The binder covers an exposed strand edge near the C-terminus of its target, a DUF2190 family protein from Verrucomicrobiota, along with the largely nonpolar surface beside it. It is a 69-residue minibinder whose first strand pairs with that edge through backbone hydrogen bonds.

Target sequence: MSSFSNYLENALLDHVFGATAFTAPGTLYAALFTTSPADDDSGVEVTGGSYARVAITNNDTNFPAASGGAKSNGNAITFPTATADWGTVVAVGLYDASSGGNLIGWATITSQAVPSGVTASIAAGDLDITLD

Starting binder: RSKFRARTEFEYPLGGNESLYGINEEDMSVFALKKGDEVIEAWARDNDTGEERKVSKEEFEELVKLIRQ

Predicted complex (target, then binder):
Amino acid sequence: MSSFSNYLENALLDHVFGATAFTAPGTLYAALFTTSPADDDSGVEVTGGSYARVAITNNDTNFPAASGGAKSNGNAITFPTATADWGTVVAVGLYDASSGGNLIGWATITSQAVPSGVTASIAAGDLDITLD
Amino acid sequence: RSKFRARTEFEYPLGGNESLYGINEEDMSVFALKKGDEVIEAWARDNDTGEERKVSKEEFEELVKLIRQ
Repeated sequence: MSSFSNYLENALLDHVFGATAFTAPGTLYAALFTTSPADDDSGVEVTGGSYARVAITNNDTNFPAASGGAKSNGNAITFPTATADWGTVVAVGLYDASSGGNLIGWATITSQAVPSGVTASIAAGDLDITLD
Repeated sequence: RSKFRARTEFEYPLGGNESLYGINEEDMSVFALKKGDEVIEAWARDNDTGEERKVSKEEFEELVKLIRQ
């Protein structure tokens, strides 16, 4: 299960059809969840254990130009090594802020326990974003 | 239709210069017990059934490539 968020979908529709201004975030932030956020950002994000969202400068190096309605991450996204149990991670998402902010998009992932000592990552090319 | 898809990796140190590596995608996960950079043992899990099977180092590398296609 995955999608752009309700926020992004409405922002893009209003921007293209109705000419409402929309400014791309300067930085995107990758986040992990123990309960999926869904389109309305109603999930539960990981907390504690040195967890922090991963900042990704929003540029064409980190998100190379779209082709065929598809983009992917140009560089790896590596989360901090957990220093306490993060729980079972079931989803990943992107936000426009290091805390709070607007959910941009999300995907469920195969569930993965992340106890202390584990490093989770998404290699270059492994976060796929499509619109078709 | 809009989609996000992520393939996630993890590494868990086991001590003695050994670690557990894994890469997950929706249908399949592939794991390796490593000592340093060397794959000592590897296996694959069917994520629909939960069944696991041992795989060779060569098949592990091939499956990781398939996951990333």

Every structure and binding effect here is a computational prediction, not a measurement. Each candidate is built on and compared with the parent sequence, the best design up to that point. Residues belong to the binder unless assigned to the target.

### Candidate 1: S2P and T8I

Probably, S2P with T8I leaves the binder holding the target more tightly. Both sit in the first strand. Pro2 gives up serine's hydrogen bonds to target Ser3 and Phe4, but rests against target Phe4 and Leu131. Where Thr8 meets only target Ile109, Ile8 also reaches target Ala120 and Ile122. Better nonpolar burial is a plausible cause, though neither edit can be credited alone. Both carry forward.

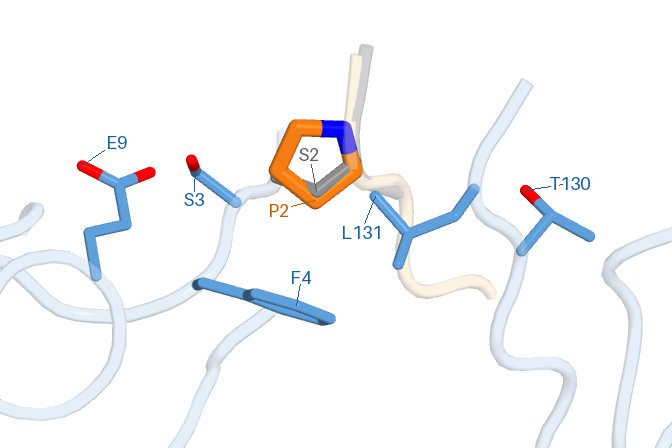
S2P near target Ser3, Phe4 and Leu131, with the old side chain gray, the new one orange and target residues blue. Throughout, dashed lines are the polar contacts of just the one model drawn; the text follows the consensus of the predictions, so the two can differ.

### Candidate 2: E9A

The E9A variant's engagement with the target likely fades. Ala9 keeps glutamate's backbone pairing with target Ser121, so the local contacts don't explain the drop. Farther off, Asn24 stops leaning on target Thr110 and Arg68 loses a hydrogen bond to target Ala124. Glu9 stays.

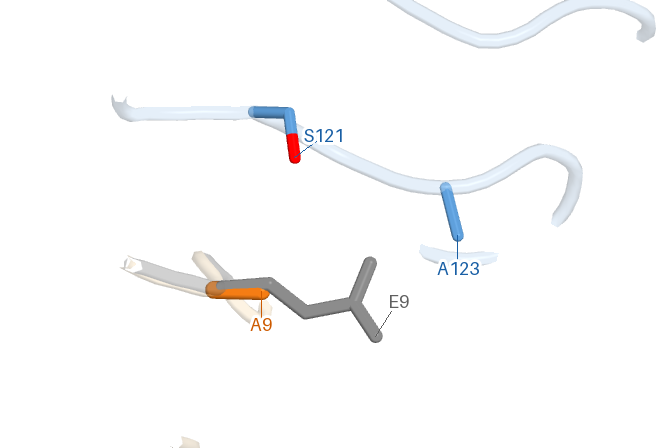
E9A beside target Ser121 and Ala123.

### Candidate 3: R1W and I8Y

Following R1W and I8Y, the complex shows severely impaired predicted binding. Trp1 retains the backbone bond to target Asp132. Tyr8 leaves target Ala120 and Ile122 for the polar target Thr110 and Gln112, while Phe10 loses target Val114, Val118 and Ala120. The bulky phenol may disturb this nonpolar stretch, but its effect isn't isolated. Neither edit is kept.

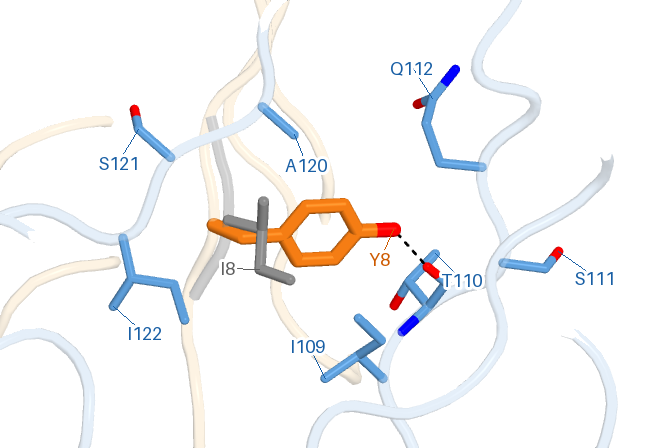
I8Y among target Ile109, Thr110, Gln112 and Ile122.

### Candidate 4: F10M and R68M

It would seem that F10M with R68M leaves predicted affinity lower. Met10 touches the same target residues as the ring: Gln112, Val114, Val118 and Ala120. In the helix, Met68 still meets target Asp126 but loses arginine's salt bridge there and its hydrogen bond to target Ala124. Either the missing charge or the missing ring could matter. The parent sequence stands.

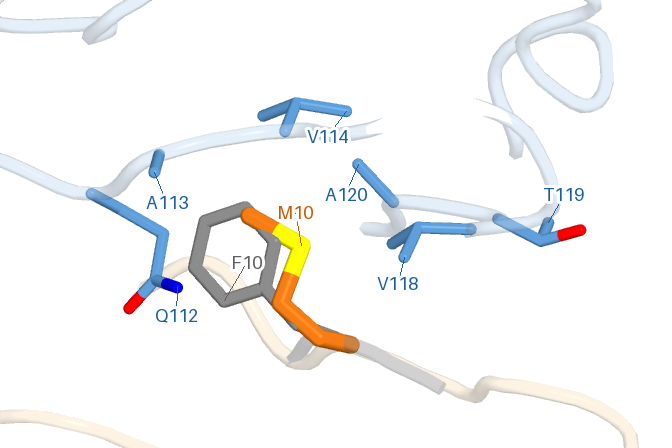
F10M against target Gln112, Val114, Val118 and Ala120.

### Candidate 5: F4Q

F4Q is predicted to leave the binder attached far less tightly. Phe4 nestles among target Phe4, Leu94, Trp106, Ala107 and Ile129, whereas Gln4 only grazes target Thr108 and Asp128. A polar amide is presumably a poor substitute for a ring in such a greasy pocket. Phe4 stays.

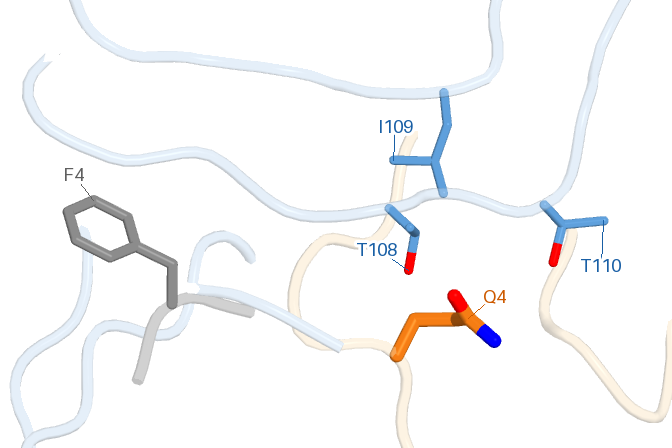
F4Q near target Thr108, Ile109 and Thr110, with the old binder laid onto the new pose.

### Candidate 6: R7Y

The R7Y variant's engagement likely falls sharply. Tyr7, like arginine, pairs with the backbone of target Asp126 and lies against that residue, so the contacts reveal little. One inference is that positive charge suits the acidic target Asp126 and Asp128, which Arg7 bridges in the starting design. The edit is dropped.

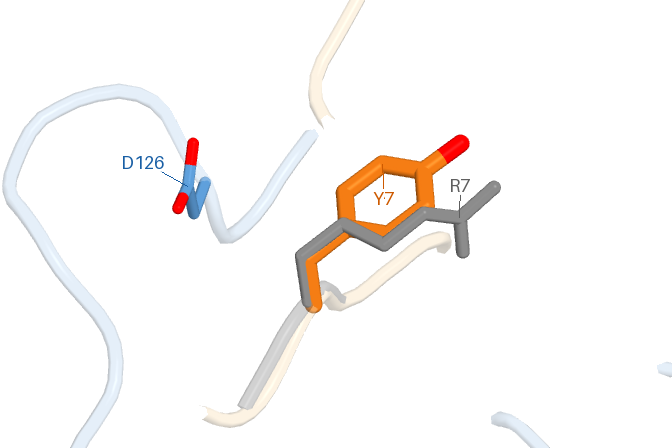
R7Y beside target Asp126.

### Candidate 7: I8F

After I8F, the modelled complex shows impaired binding. Phe8 keeps isoleucine's partners and extends to target Leu32, Phe79 and Val92, yet Asn24 loses its packing with target Thr110 and Arg68 its bond to target Ala124. The larger ring may reach deeper at the expense of the surrounding fit. Ile8 remains.

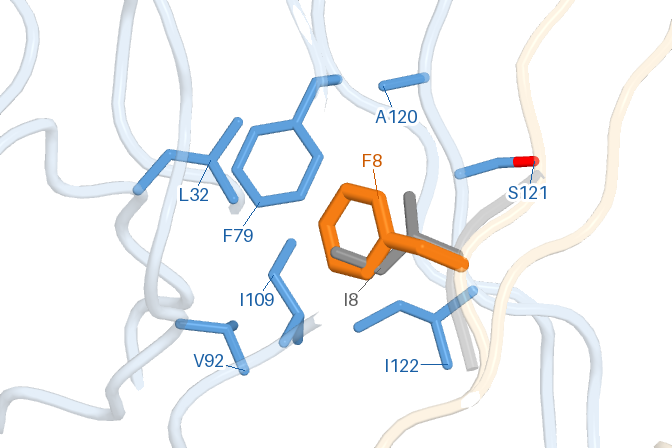
I8F among target Leu32, Phe79, Val92, Ile109 and Ile122.

### Candidate 8: E9Y and R68Y

E9Y with R68Y appears to leave computed affinity much lower. In the parent sequence, Glu9 pairs with target Ser121 and Arg68 forms a salt bridge with target Asp126. Tyrosine cannot supply that bridge, but the variant can't be placed reliably on the target, so its contacts are unknown. Both edits are discarded.

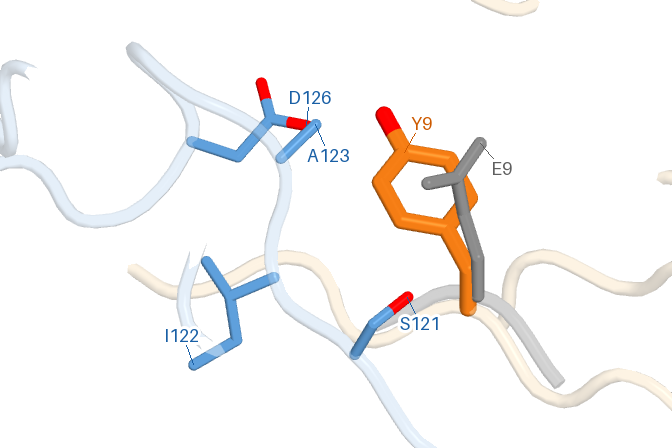
E9Y near target Ser121, Ala123 and Asp126.

### Candidate 9: F4S and N24T

Probably, F4S with N24T leaves the binder gripping much less tightly. Ser4 trades most of the ring's pocket for hydrogen bonds to target Ser3, Thr108 and Thr130, and Lys3 loses its pairing with target Thr130. In the second strand, Thr24 preserves asparagine's contacts with target Thr110 and Gln112. The vacated pocket is the likelier cause, given F4Q. Neither edit survives.

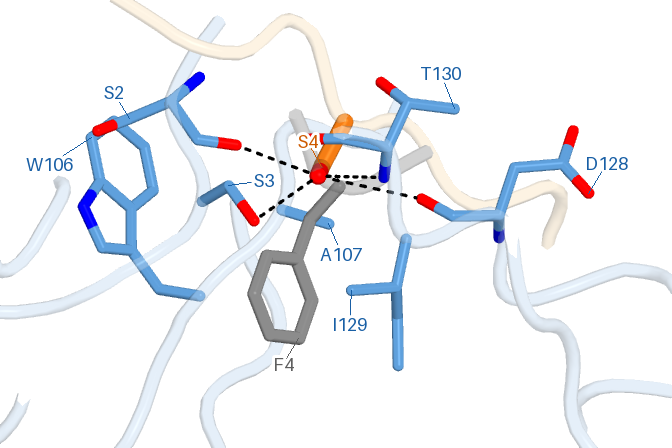
F4S near target Ser3, Trp106, Ala107 and Thr130.

### Candidate 10: P2G and E9P

With P2G and E9P, engagement is expected to fade drastically. No trustworthy bound arrangement emerges, so only chemistry can suggest why. Glycine has no side chain to replace Pro2 against target Phe4 and Leu131, and proline lacks the backbone NH that Glu9 can offer target Ser121. The parent sequence is unchanged.

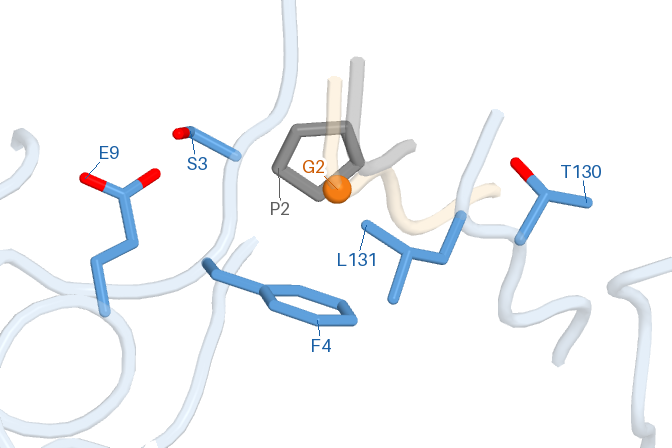
P2G beside target Ser3, Phe4 and Leu131.

### Candidate 11: P13D

Following P13D, the complex shows improved predicted binding. At the end of the first strand, proline and aspartate both merely brush target Gly117, so contacts don't account for the gain. Releasing proline's backbone constraint might help. Asp13 joins the parent sequence.

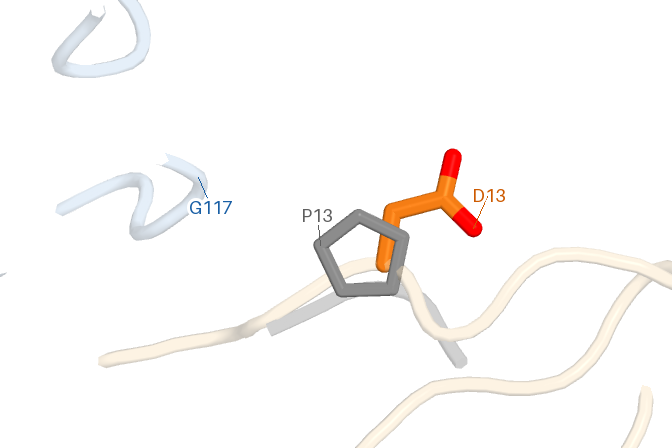
P13D beside target Gly117.

### Candidate 12: I8E and N24S

It would seem that I8E with N24S leaves predicted affinity far lower. The binder's placement becomes too uncertain to read contacts. Putting a charge where Ile8 meets target Ile109, Ala120 and Ile122 should be costly, and serine may be too short for Asn24's bond to target Gln112. Neither is retained.

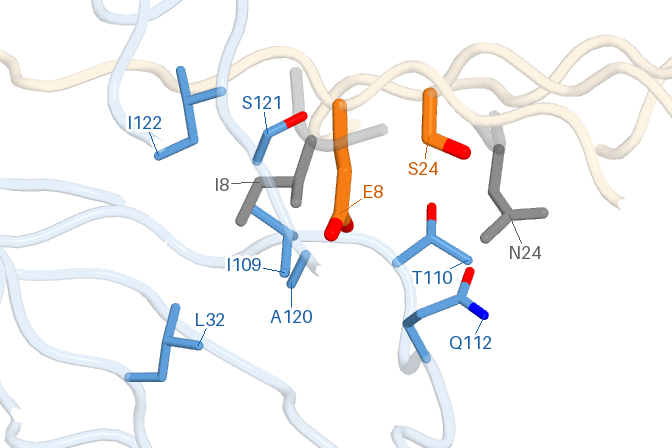
I8E and N24S near target Ile109, Thr110, Gln112 and Ile122.

### Candidate 13: Y12L and N47A

Y12L with N47A is predicted to tighten binding. Leu12 covers target Gly117 and Val118, as tyrosine does. In a loop, Ala47 settles against target Thr110, where Asn47 has no lasting contact. Arg7 also gains a salt bridge to target Asp128, although some contacts elsewhere lapse. The benefit could come from either edit, and both carry forward.

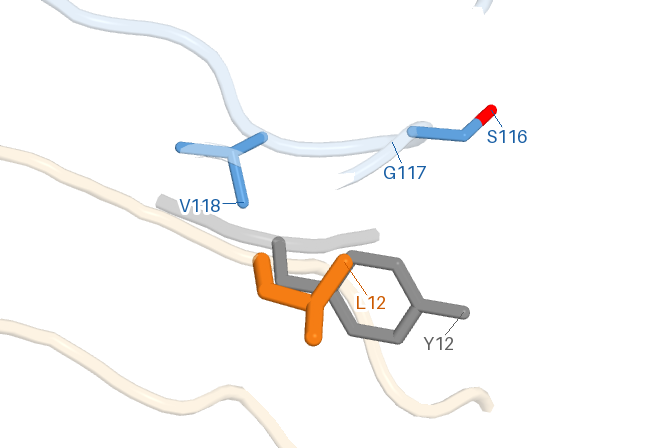
Y12L beside target Ser116, Gly117 and Val118.

### Candidate 14: F4Y and E26F

With F4Y and E26F, engagement with the target likely weakens. Tyr4 occupies phenylalanine's pocket, bringing a hydroxyl that may be costly to bury. In a loop, Phe26 rests on target Met1 but lacks Glu26's hydrogen bonds to target Met1 and Thr110. Either change could be responsible, and both are dropped.

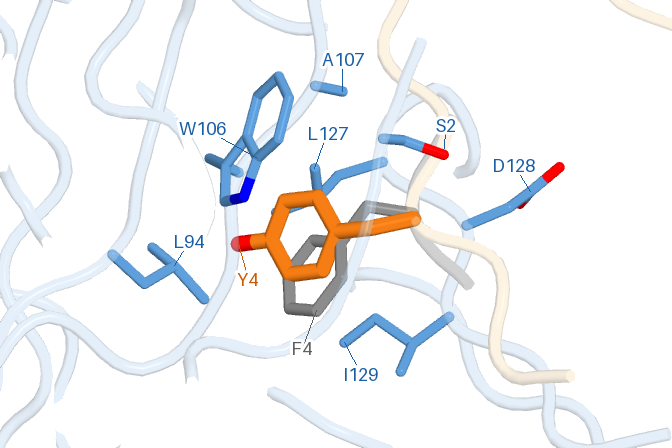
F4Y among target Leu94, Trp106, Ala107 and Ile129.

### Candidate 15: R7H and E9T

After R7H and E9T, modelled binding is greatly impaired. Backbone pairing persists at both positions, but mostly neutral histidine loses arginine's salt bridge to target Asp128. Thr9 removes a negative charge close to target Asp126, and any relief from that is apparently insufficient. The result echoes R7Y, and the parent sequence stands.

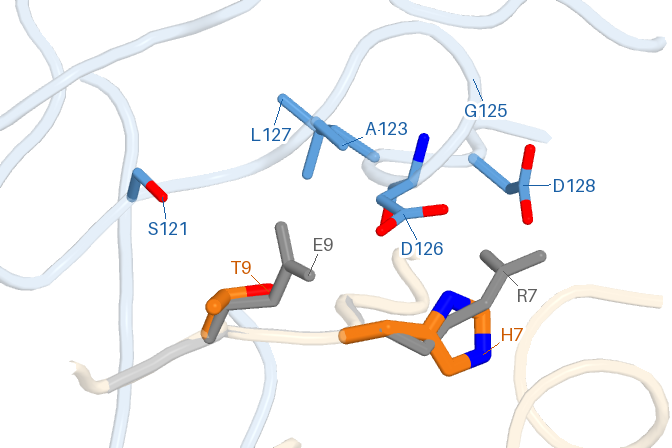
R7H and E9T near target Ser121, Asp126 and Asp128.

### Candidate 16: R5A and R7H

R5A with R7H seems to leave computed affinity much lower. Ala5 keeps the backbone bond to target Asp128, while His7 again lacks the salt bridge to it. Stripping positive charge from opposite this acidic patch plausibly hurts even with the strands still paired. Both arginines stay.

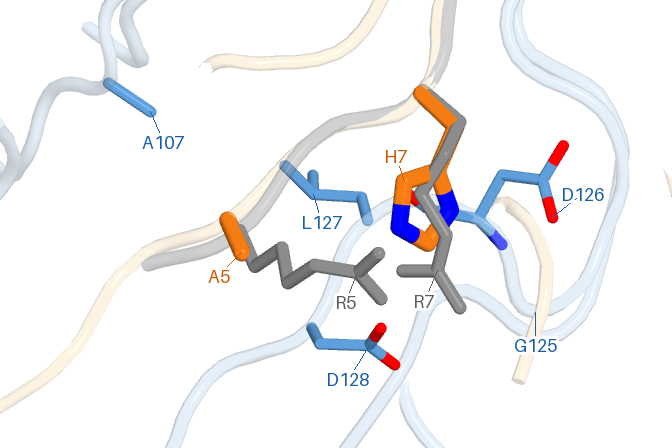
R5A and R7H facing target Asp126, Leu127 and Asp128.

### Candidate 17: R1V and F4Y

Probably, R1V with F4Y leaves the binder holding on far less tightly. It adopts a different pose, in which Val1 lacks even Arg1's faint contact with target Asp132, and Tyr4 lies on target Leu131, outside the pocket. Tyrosine here again accompanies a loss, though never on its own. Neither edit is kept.

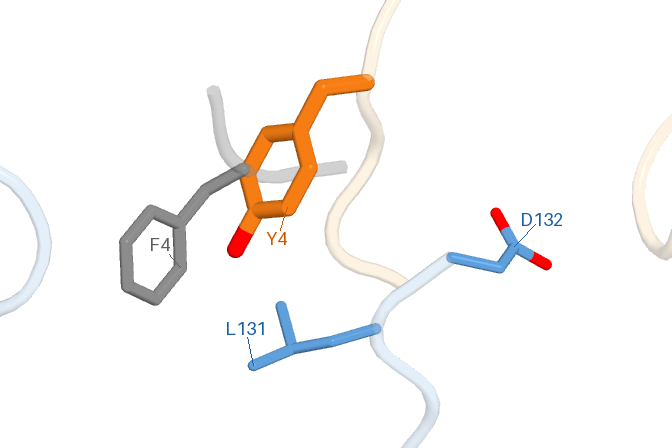
F4Y near target Leu131 and Asp132, with the old binder laid onto the new pose.

### Candidate 18: R1S and E25D

With R1S and E25D, engagement likely intensifies. Ser1 forms a backbone bond with target Asp132, which Arg1 only skims, possibly securing the strand's end. In the second strand, Asp25 keeps glutamate's backbone bonds to target Thr110. Arg7 adds a salt bridge to target Asp126, and Asn24 again leans on target Thr110. Both edits carry forward, their shares unresolved.

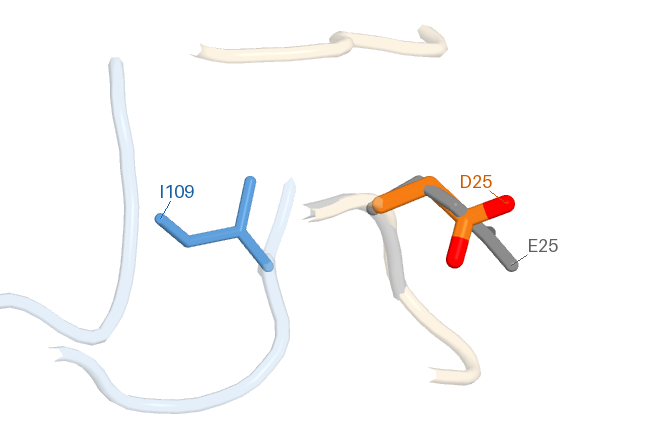
E25D beside target Ile109.

### Candidate 19: K3R and A47G

Following K3R and A47G, the complex shows essentially unchanged predicted binding. Arg3 preserves lysine's charge and its backbone pairing with target Thr130. Gly47 retains only a trace of alanine's contact with target Thr110, and Arg7 loses its bridge to target Asp126, with no evident net cost. The parent sequence is retained.

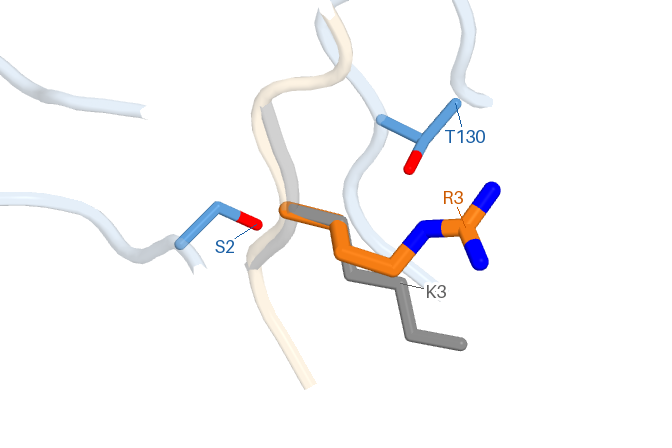
K3R near target Ser2 and Thr130.

### What this target wants

Candidate 18 is the best overall, with much stronger predicted binding than the start. It carries R1S, S2P, T8I, Y12L, P13D, E25D and N47A.

Final binder: SPKFRARIEFELDLGGNESLYGINDEDMSVFALKKGDEVIEAWARDADTGEERKVSKEEFEELVKLIRQ

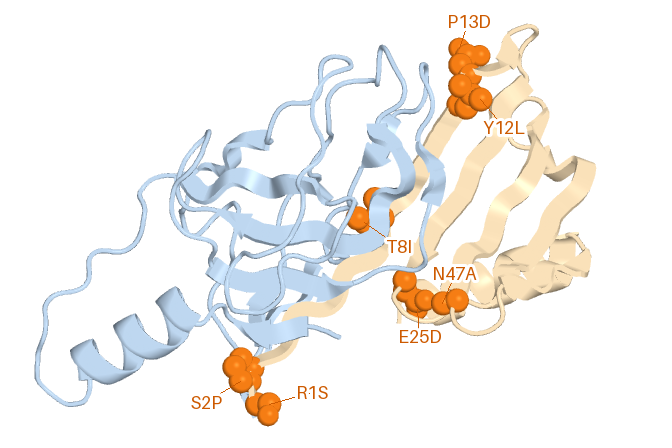
The final complex, with the target pale blue, the binder pale orange and side chains that differ from the start as orange spheres.

The predictions favor a first strand with alternating jobs. Odd positions from 1 to 11 pair their backbones with the target's edge, and their side chains matter too: Arg7 suits target Asp126 and Asp128, while Glu9 outperforms alanine for unclear reasons.

Even positions supply the nonpolar fit, with Pro2 against target Leu131, Phe4 in the pocket by target Trp106, a medium-sized Ile8 by target Ile109 and Ile122, and Phe10 and Leu12 around target Val118. In support, Asn24, Asp25, Glu26 and Ala47 gather around target Thr110, and Arg68 bridges to target Asp126.

The predictions argue against polar residues at position 4, aromatic rings at position 8 and losing the positive charge at position 7. On the weaker evidence of paired edits, they also disfavor a charge at position 8, proline at position 9 and replacing Arg68.